Scientist: The target is the molybdopterin synthase sulfur carrier subunit from Thermoproteaceae: MPRVKLAGVLVALAGGRDEVVLEGATVKEILSALSSISPKLYKRVVGEDGRPRADIYIAVNDVDIRLLSGLNTPVKKDDVVLLLAYIHPG

The starting design is an antibody Fv: VH: QVQLVQSGAEVKKPGSSVKVSCKASGGSFRNAVISWVRQAPGQGLEYLGYIAAYHGHTRYNQKFKGRVTITADKSTSTAYMELSSLRSEDTAVYYCARDKTGTEPGQGIVYWGQGTMVTVSS VL: DVVMTQSPLSLPVTLGQPASISCRSSQSLLDIFGGNALYWFQQRPGQSPRRLIYKASIRDSGVPDRFSGSGSGTDFTLKISRVEAEDVGVYYCMQDLEMPWTFGQGTKLEIK

In silico complex, binder last:
Amino acid sequence: MPRVKLAGVLVALAGGRDEVVLEGATVKEILSALSSISPKLYKRVVGEDGRPRADIYIAVNDVDIRLLSGLNTPVKKDDVVLLLAYIHPG
Amino acid sequence: QVQLVQSGAEVKKPGSSVKVSCKASGGSFRNAVISWVRQAPGQGLEYLGYIAAYHGHTRYNQKFKGRVTITADKSTSTAYMELSSLRSEDTAVYYCARDKTGTEPGQGIVYWGQGTMVTVSS
Amino acid sequence: DVVMTQSPLSLPVTLGQPASISCRSSQSLLDIFGGNALYWFQQRPGQSPRRLIYKASIRDSGVPDRFSGSGSGTDFTLKISRVEAEDVGVYYCMQDLEMPWTFGQGTKLEIK
């Protein structure tokens, strides 16, 4: 199952975990599976319209999904998905 | 250190094809996005397209629709750009360029190959 | 396509004096994170381009602090506080918000 790395405020919403393992064959499916970790984590990443919130950066194997197939980007079992909530640098 | 080394200069006839190579070293190929940019003599820079090398995903400038093919060979860490149906206006220096490895958005291209001169003449 | 318009296209400057190059985009370059997808490159004679500035205002490592970038949205500026002989070349702005990624026409900086 793919590993999902969390960064920024998302770590706190996952109980301090910076990596989880989730089921999903696409980025969209991985995001849907976030609710199994925490409903708060899911709602912080996915907006009311079912799309990622504007301040969420998503990469597969360190490549921004906007340069790939977006939410339909395939995710394989040995891939790493990064979710980062953009925060203002101090 | 990220390095991009391109194949040597080429002289081609109109109507033929050219394939330029770009060997990448010094970084993870998994996160490589290799871009191709050209510069006609005395002119500005023109973007051709990119490949997310490990993923195989490509995007092209529609100006070159059907004439440009960008590929990558993961086993040799090499990207290729092929331009077909060559015309005299395709005479240019062709550059490969790579983004900076990282997890932050907006990093953009930063590392450039040395360029490959392609001359199209009859 | 996003059109990138540079001004001036030719910039003769006296050594030691400031220089300023304008770049205007046909649409906003703010991305979903509030960053500007705007870059500045220098191309010295006979060389490959070299990136100077990314995200409109962030100087790359090894770029002298006499170079600075500013602006947001559609209007951007590259400034050189004191021009040196090694600054001769062509300067390009570039956007990577929308494909195809596009460059300005270039500004040729010369010492007069």

How does it sit?

Colleague: All structures and binding changes here are predictions, not measurements. Numbering runs sequentially along each chain. In CDR-H2, heavy Tyr50, His55 and His57 hydrogen-bond to the backbones of target Leu67, Val60 and Leu68 respectively, and lie against those residues. Heavy Val33 meets target Val63, and light Trp101 meets target Leu67. Heavy Arg30 hydrogen-bonds to target Asn61, while heavy Pro105 and light Phe33 both rest on target Tyr57.

Scientist: Does heavy histidine 55 to leucine, with heavy threonine 103 to phenylalanine, tend to improve or spoil binding?

Colleague: It is predicted to spoil it badly. Heavy His55 has its hydrogen bond and touches target Val60, Val63 and Leu68, while heavy Thr103 touches target Leu82. The mutant has no reliable placement. Leucine cannot supply that bond, but either mutation could be responsible.

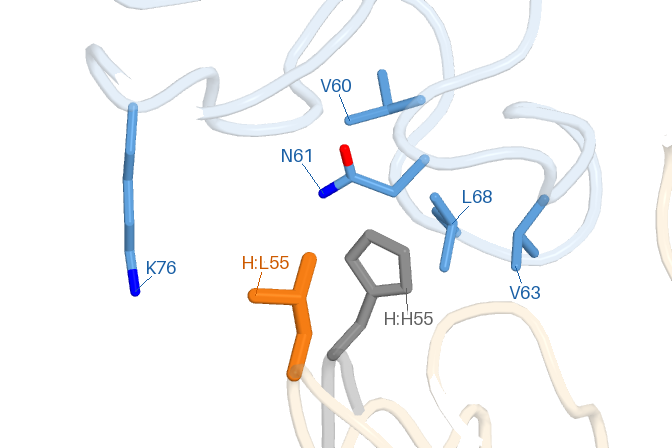
Heavy histidine 55 to leucine, overlaid on the earlier pose, with the old side chain gray, the new orange, and target Val60, Val63 and Leu68 blue. Only one of the repeated predictions is pictured each time, with dashes for its possible hydrogen bonds; the discussion ignores those that don't recur across predictions.

Scientist: Is heavy proline 105 to aspartate a gain or a loss?

Colleague: A large predicted loss. Proline lies against target Tyr57, and with aspartate no convincing complex forms. A charge probably suits that aromatic surface poorly, and CDR-H3 may also miss proline's rigidity.

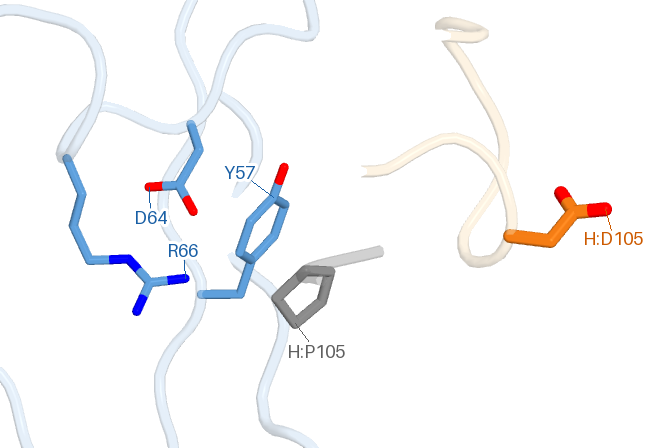
Heavy proline 105 to aspartate, overlaid on the earlier pose, near target Tyr57, Asp64 and Arg66.

Scientist: With heavy histidine 55 to tyrosine, is binding stronger or weaker?

Colleague: Much weaker in the prediction, with no settled pose. Tyrosine can hydrogen-bond, but its greater length may prevent it from bonding to the target Val60 backbone while fitting against Val63 and Leu68 as histidine does.

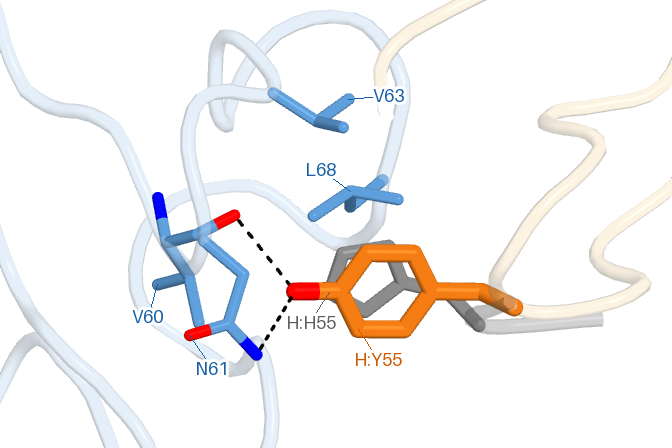
Heavy histidine 55 to tyrosine, near target Val60, Asn61, Val63 and Leu68.

Scientist: What does heavy histidine 57 to glutamine do to affinity?

Colleague: It sharply lowers predicted affinity, leaving the placement uncertain. Histidine both lies against target Leu68 and bonds to its backbone. Glutamine is also a hydrogen-bond donor, so the ring's shape and rigidity may be what is missing.

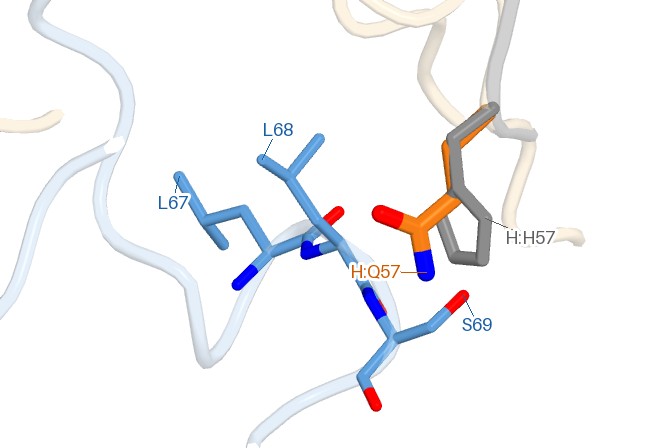
Heavy histidine 57 to glutamine, overlaid on the earlier pose, near target Leu67, Leu68 and Ser69.

Scientist: Should heavy asparagine 31 to arginine, with heavy arginine 59 to aspartate, count as a gain-of-binding mutant?

Colleague: No, it is predicted to lose binding heavily. Heavy Asn31 contacts target Asp62, and heavy Arg59 grazes target Arg66. Both new charges look complementary, yet no dependable pose emerges. The contacts don't explain why.

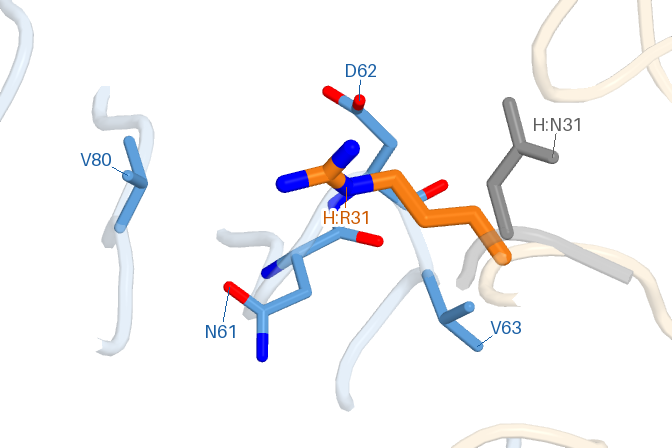
Heavy asparagine 31 to arginine, overlaid on the earlier pose, near target Asn61, Asp62 and Val63.

Scientist: Is complex formation favoured or disfavoured by heavy valine 33 to tyrosine?

Colleague: Strongly disfavoured, as modelled. Valine makes a compact hydrophobic contact with target Val63, whereas the mutant cannot be placed with confidence. The larger ring probably lacks room.

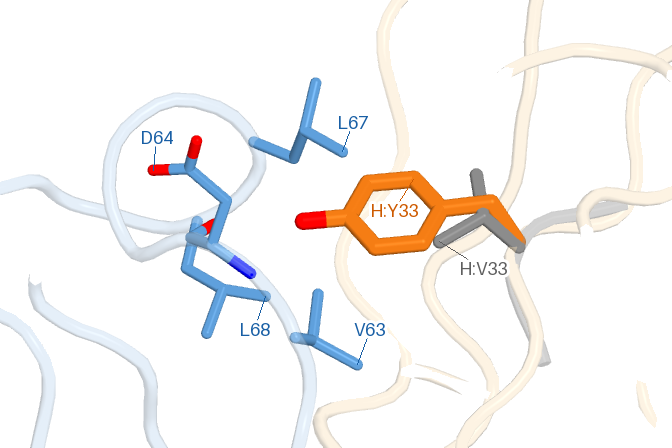
Heavy valine 33 to tyrosine, overlaid on the earlier pose, near target Val63, Leu67 and Leu68.

Scientist: Does heavy tyrosine 54 to phenylalanine, with light isoleucine 32 to leucine, improve or spoil binding?

Colleague: It is expected to spoil it severely, with no clear pose. Heavy Tyr54 only brushes target Asn61, and light Ile32 skims target Ala54 and Arg66. Such faint contacts don't account for this response to two conservative mutations.

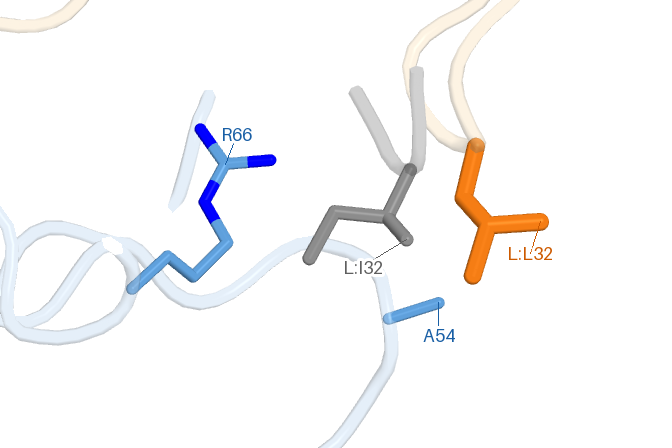
Light isoleucine 32 to leucine, overlaid on the earlier pose, near target Ala54 and Arg66.

Scientist: In your view, is heavy threonine 103 to tyrosine a gain or a loss?

Colleague: A large computed loss. Threonine sits against target Leu82, while the mutant's position is unresolved. An aromatic ring may be too bulky here, which would also fit the earlier mutant carrying phenylalanine.

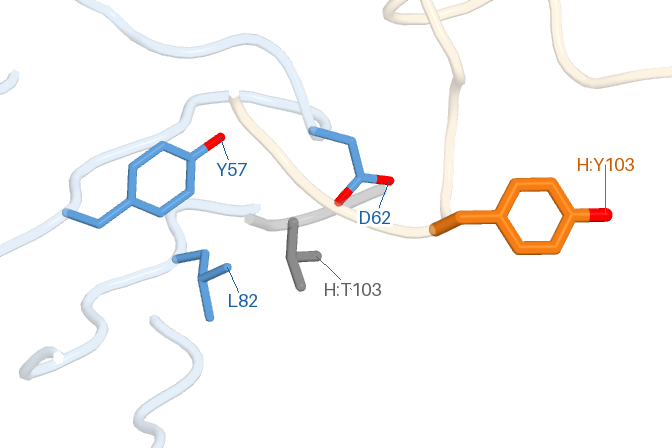
Heavy threonine 103 to tyrosine, overlaid on the earlier pose, near target Tyr57, Asp62 and Leu82.

Scientist: Pick the word for light phenylalanine 33 to tyrosine: stronger or weaker?

Colleague: Stronger, by a wide predicted margin, so this becomes the working design. In CDR-L1, phenylalanine contacts target Asp55, Ile56, Tyr57 and Tyr86, and tyrosine keeps the aromatic partners. Elsewhere, heavy Pro105 gains contact with target Tyr86, and heavy Arg30 gains a salt bridge with target Asp79 and a hydrogen bond to the target Asp78 backbone. The added hydroxyl may subtly reseat the antibody.

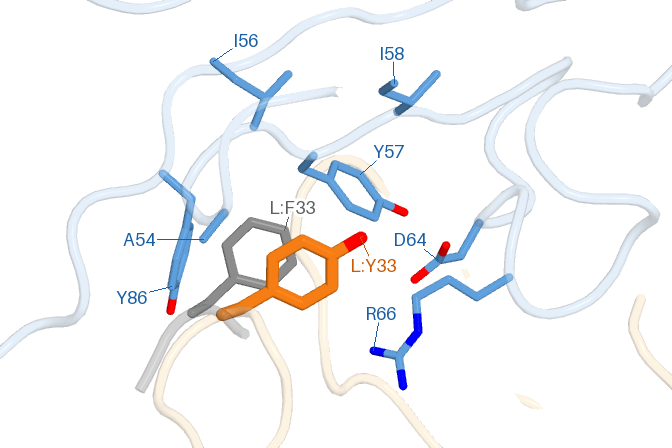
Light phenylalanine 33 to tyrosine, near target Ile56, Tyr57 and Tyr86.

Scientist: What does heavy tyrosine 50 to tryptophan, with heavy histidine 55 to isoleucine, do to affinity?

Colleague: It lowers modelled affinity relative to the working design, and the pose changes. The old residues bond to the backbones of target Leu67 and Val60. Heavy Trp50 instead meets target Tyr57 and Leu84, and heavy Ile55 meets target Ala7 and Asp18. Those bonds may help fix the antibody's orientation.

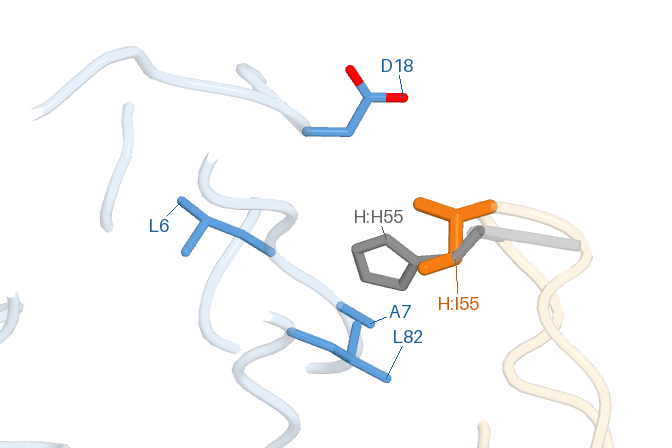
Heavy histidine 55 to isoleucine, with the old binder overlaid on the new pose, near target Ala7 and Asp18.

Scientist: Is heavy histidine 55 to threonine, with light aspartate 31 to tyrosine, a gain-of-binding mutant?

Colleague: No, predicted binding falls steeply, and no trustworthy pose remains. Threonine may be too short to reach the target Val60 backbone, and replacing light Asp31 removes a negative charge just touching target Arg66. Their effects can't be separated.

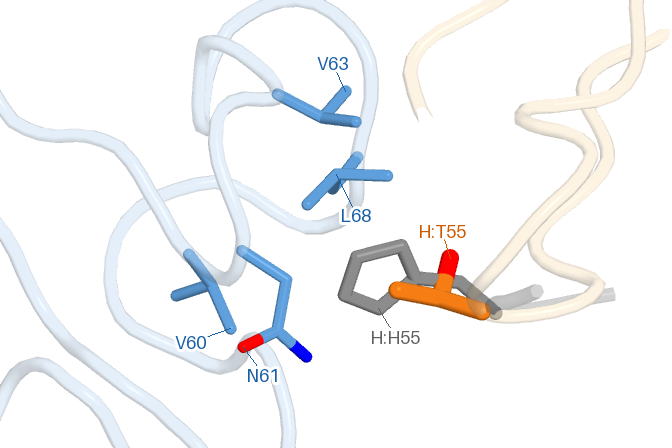
Heavy histidine 55 to threonine, near target Val60, Asn61, Val63 and Leu68.

Scientist: Does heavy asparagine 31 to serine, with light isoleucine 32 to lysine, favour or disfavour the complex?

Colleague: It favours it in the prediction, and both mutations join the working design. Heavy Ser31 only brushes target Asn61, Asp62 and Val63, where asparagine presses on Asp62. Light Ile32 rests on target Arg66, whereas lysine grazes target Arg53, Ala54 and Ile56. Light Tyr33 also regains contact with target Ile56. That may help, but neither mutation can take the credit alone.

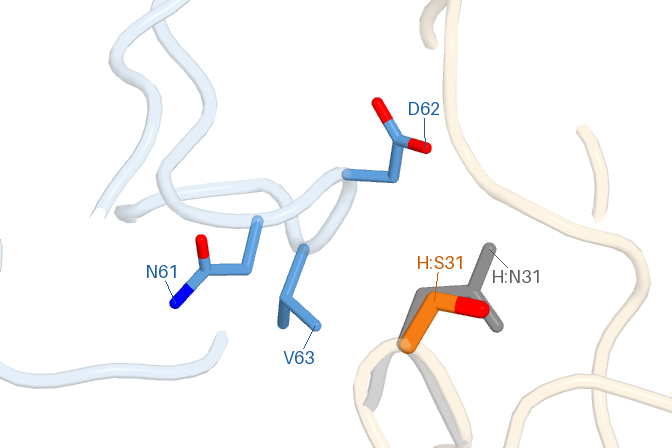
Heavy asparagine 31 to serine, near target Asn61, Asp62 and Val63.

Scientist: Does heavy aspartate 99 to leucine tend to improve or spoil binding?

Colleague: It is predicted to improve it, and is carried into the working design. Aspartate has no consistent target contact, while leucine just reaches target Leu67, and heavy Glu104 gains a hydrogen bond to target Tyr86. Removing a charge beside a hydrophobic patch may help CDR-H3 settle.

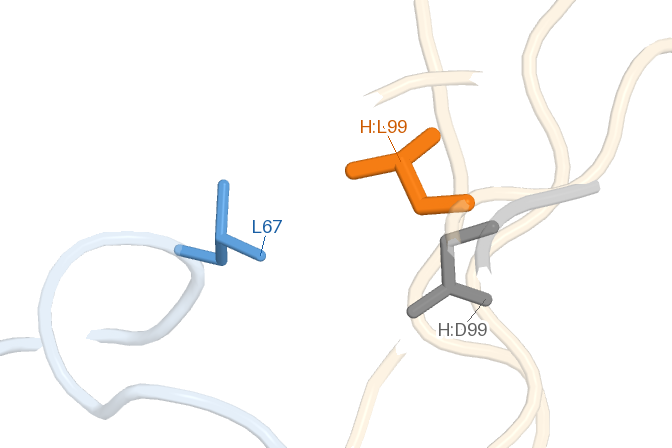
Heavy aspartate 99 to leucine, near target Leu67.

Scientist: Is heavy serine 31 to lysine, with heavy tyrosine 50 to valine, a gain or a loss?

Colleague: A large expected loss. Heavy Lys31 turns serine's faint contact into a salt bridge with target Asp62, and heavy Arg30 adds one with target Asp78. However, valine gives up tyrosine's packing and hydrogen bond at target Leu67. Heavy His55 also loses its bond to target Val60 and contact with target Val63, and light Tyr33 leaves target Ile56. The new charge pairs apparently cannot compensate.

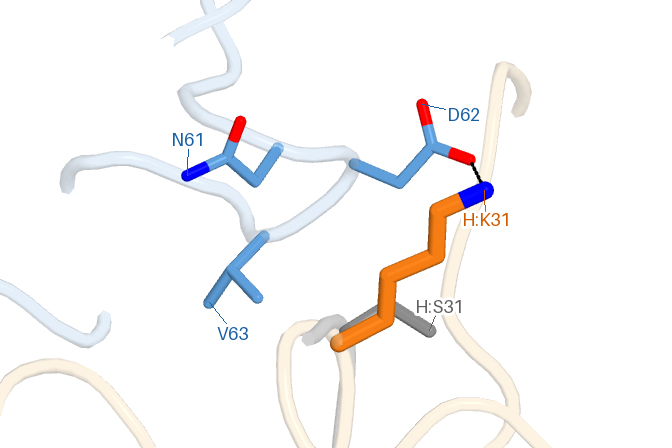
Heavy serine 31 to lysine, near target Asn61, Asp62 and Val63.

Scientist: Is binding stronger or weaker with heavy proline 105 to methionine?

Colleague: Weaker, as computed, so the working design stays. Methionine keeps proline's contacts with target Tyr57 and Tyr86, and the light Tyr33 backbone gains a hydrogen bond to target His88. But heavy Glu104 and light Lys55 lose their hydrogen bonds to target Tyr86, and the glutamate loses its packing there too. Proline probably shapes the loop for its neighbours.

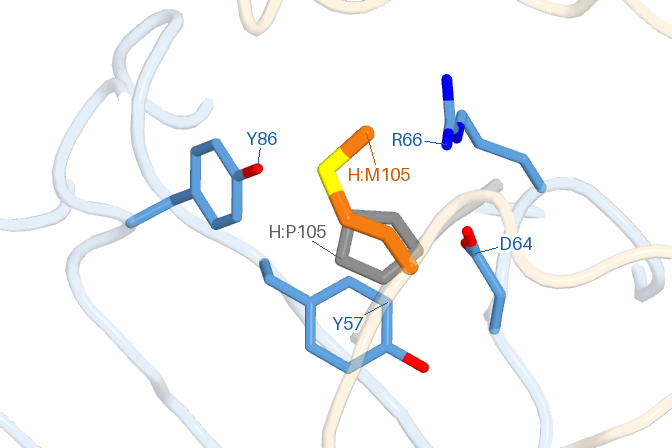
Heavy proline 105 to methionine, near target Tyr57 and Tyr86.

Scientist: Which design is best overall?

Colleague: The one combining light phenylalanine 33 to tyrosine, light isoleucine 32 to lysine, heavy asparagine 31 to serine and heavy aspartate 99 to leucine. It is predicted to bind far better than the start: VH: QVQLVQSGAEVKKPGSSVKVSCKASGGSFRSAVISWVRQAPGQGLEYLGYIAAYHGHTRYNQKFKGRVTITADKSTSTAYMELSSLRSEDTAVYYCARLKTGTEPGQGIVYWGQGTMVTVSS VL: DVVMTQSPLSLPVTLGQPASISCRSSQSLLDKYGGNALYWFQQRPGQSPRRLIYKASIRDSGVPDRFSGSGSGTDFTLKISRVEAEDVGVYYCMQDLEMPWTFGQGTKLEIK

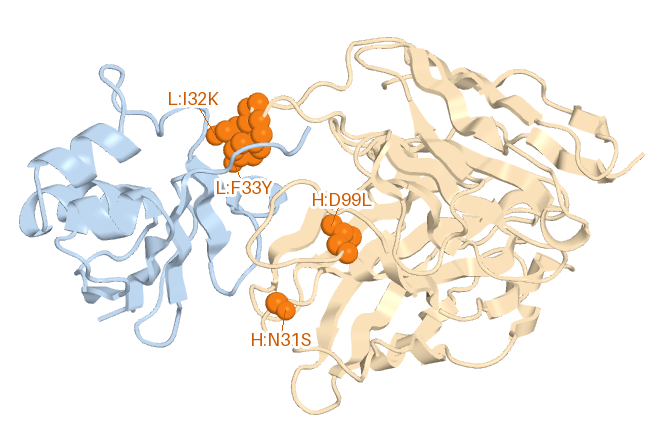
The whole final complex, with the target pale blue, the binder pale orange and side chains that differ from the start as orange spheres.

Scientist: What does this target want from a binder?

Colleague: The predictions favour rings that cover hydrophobic residues while hydrogen-bonding to the target backbone. Heavy Tyr50, His55 and His57 do this at target Leu67, Val60 and Leu68. In the final design, light Tyr33 does it at target Ile56, while also lying against target Tyr57 and Tyr86.

They also favour compact side chains at heavy Val33 and Thr103, rigid heavy Pro105, and nonpolar heavy Leu99 near target Leu67, which light Trp101 contacts too. Polar links run from heavy Arg30 to target Asn61, Asp78 and Asp79, and from heavy Glu104 and light Lys55 to target Tyr86. Heavy Ser31 and light Lys32 are supported only as a pair.

They argue against replacing the CDR-H2 rings or heavy Pro105, putting aromatics at heavy 33 or 103, and trading backbone hydrogen bonds for extra salt bridges.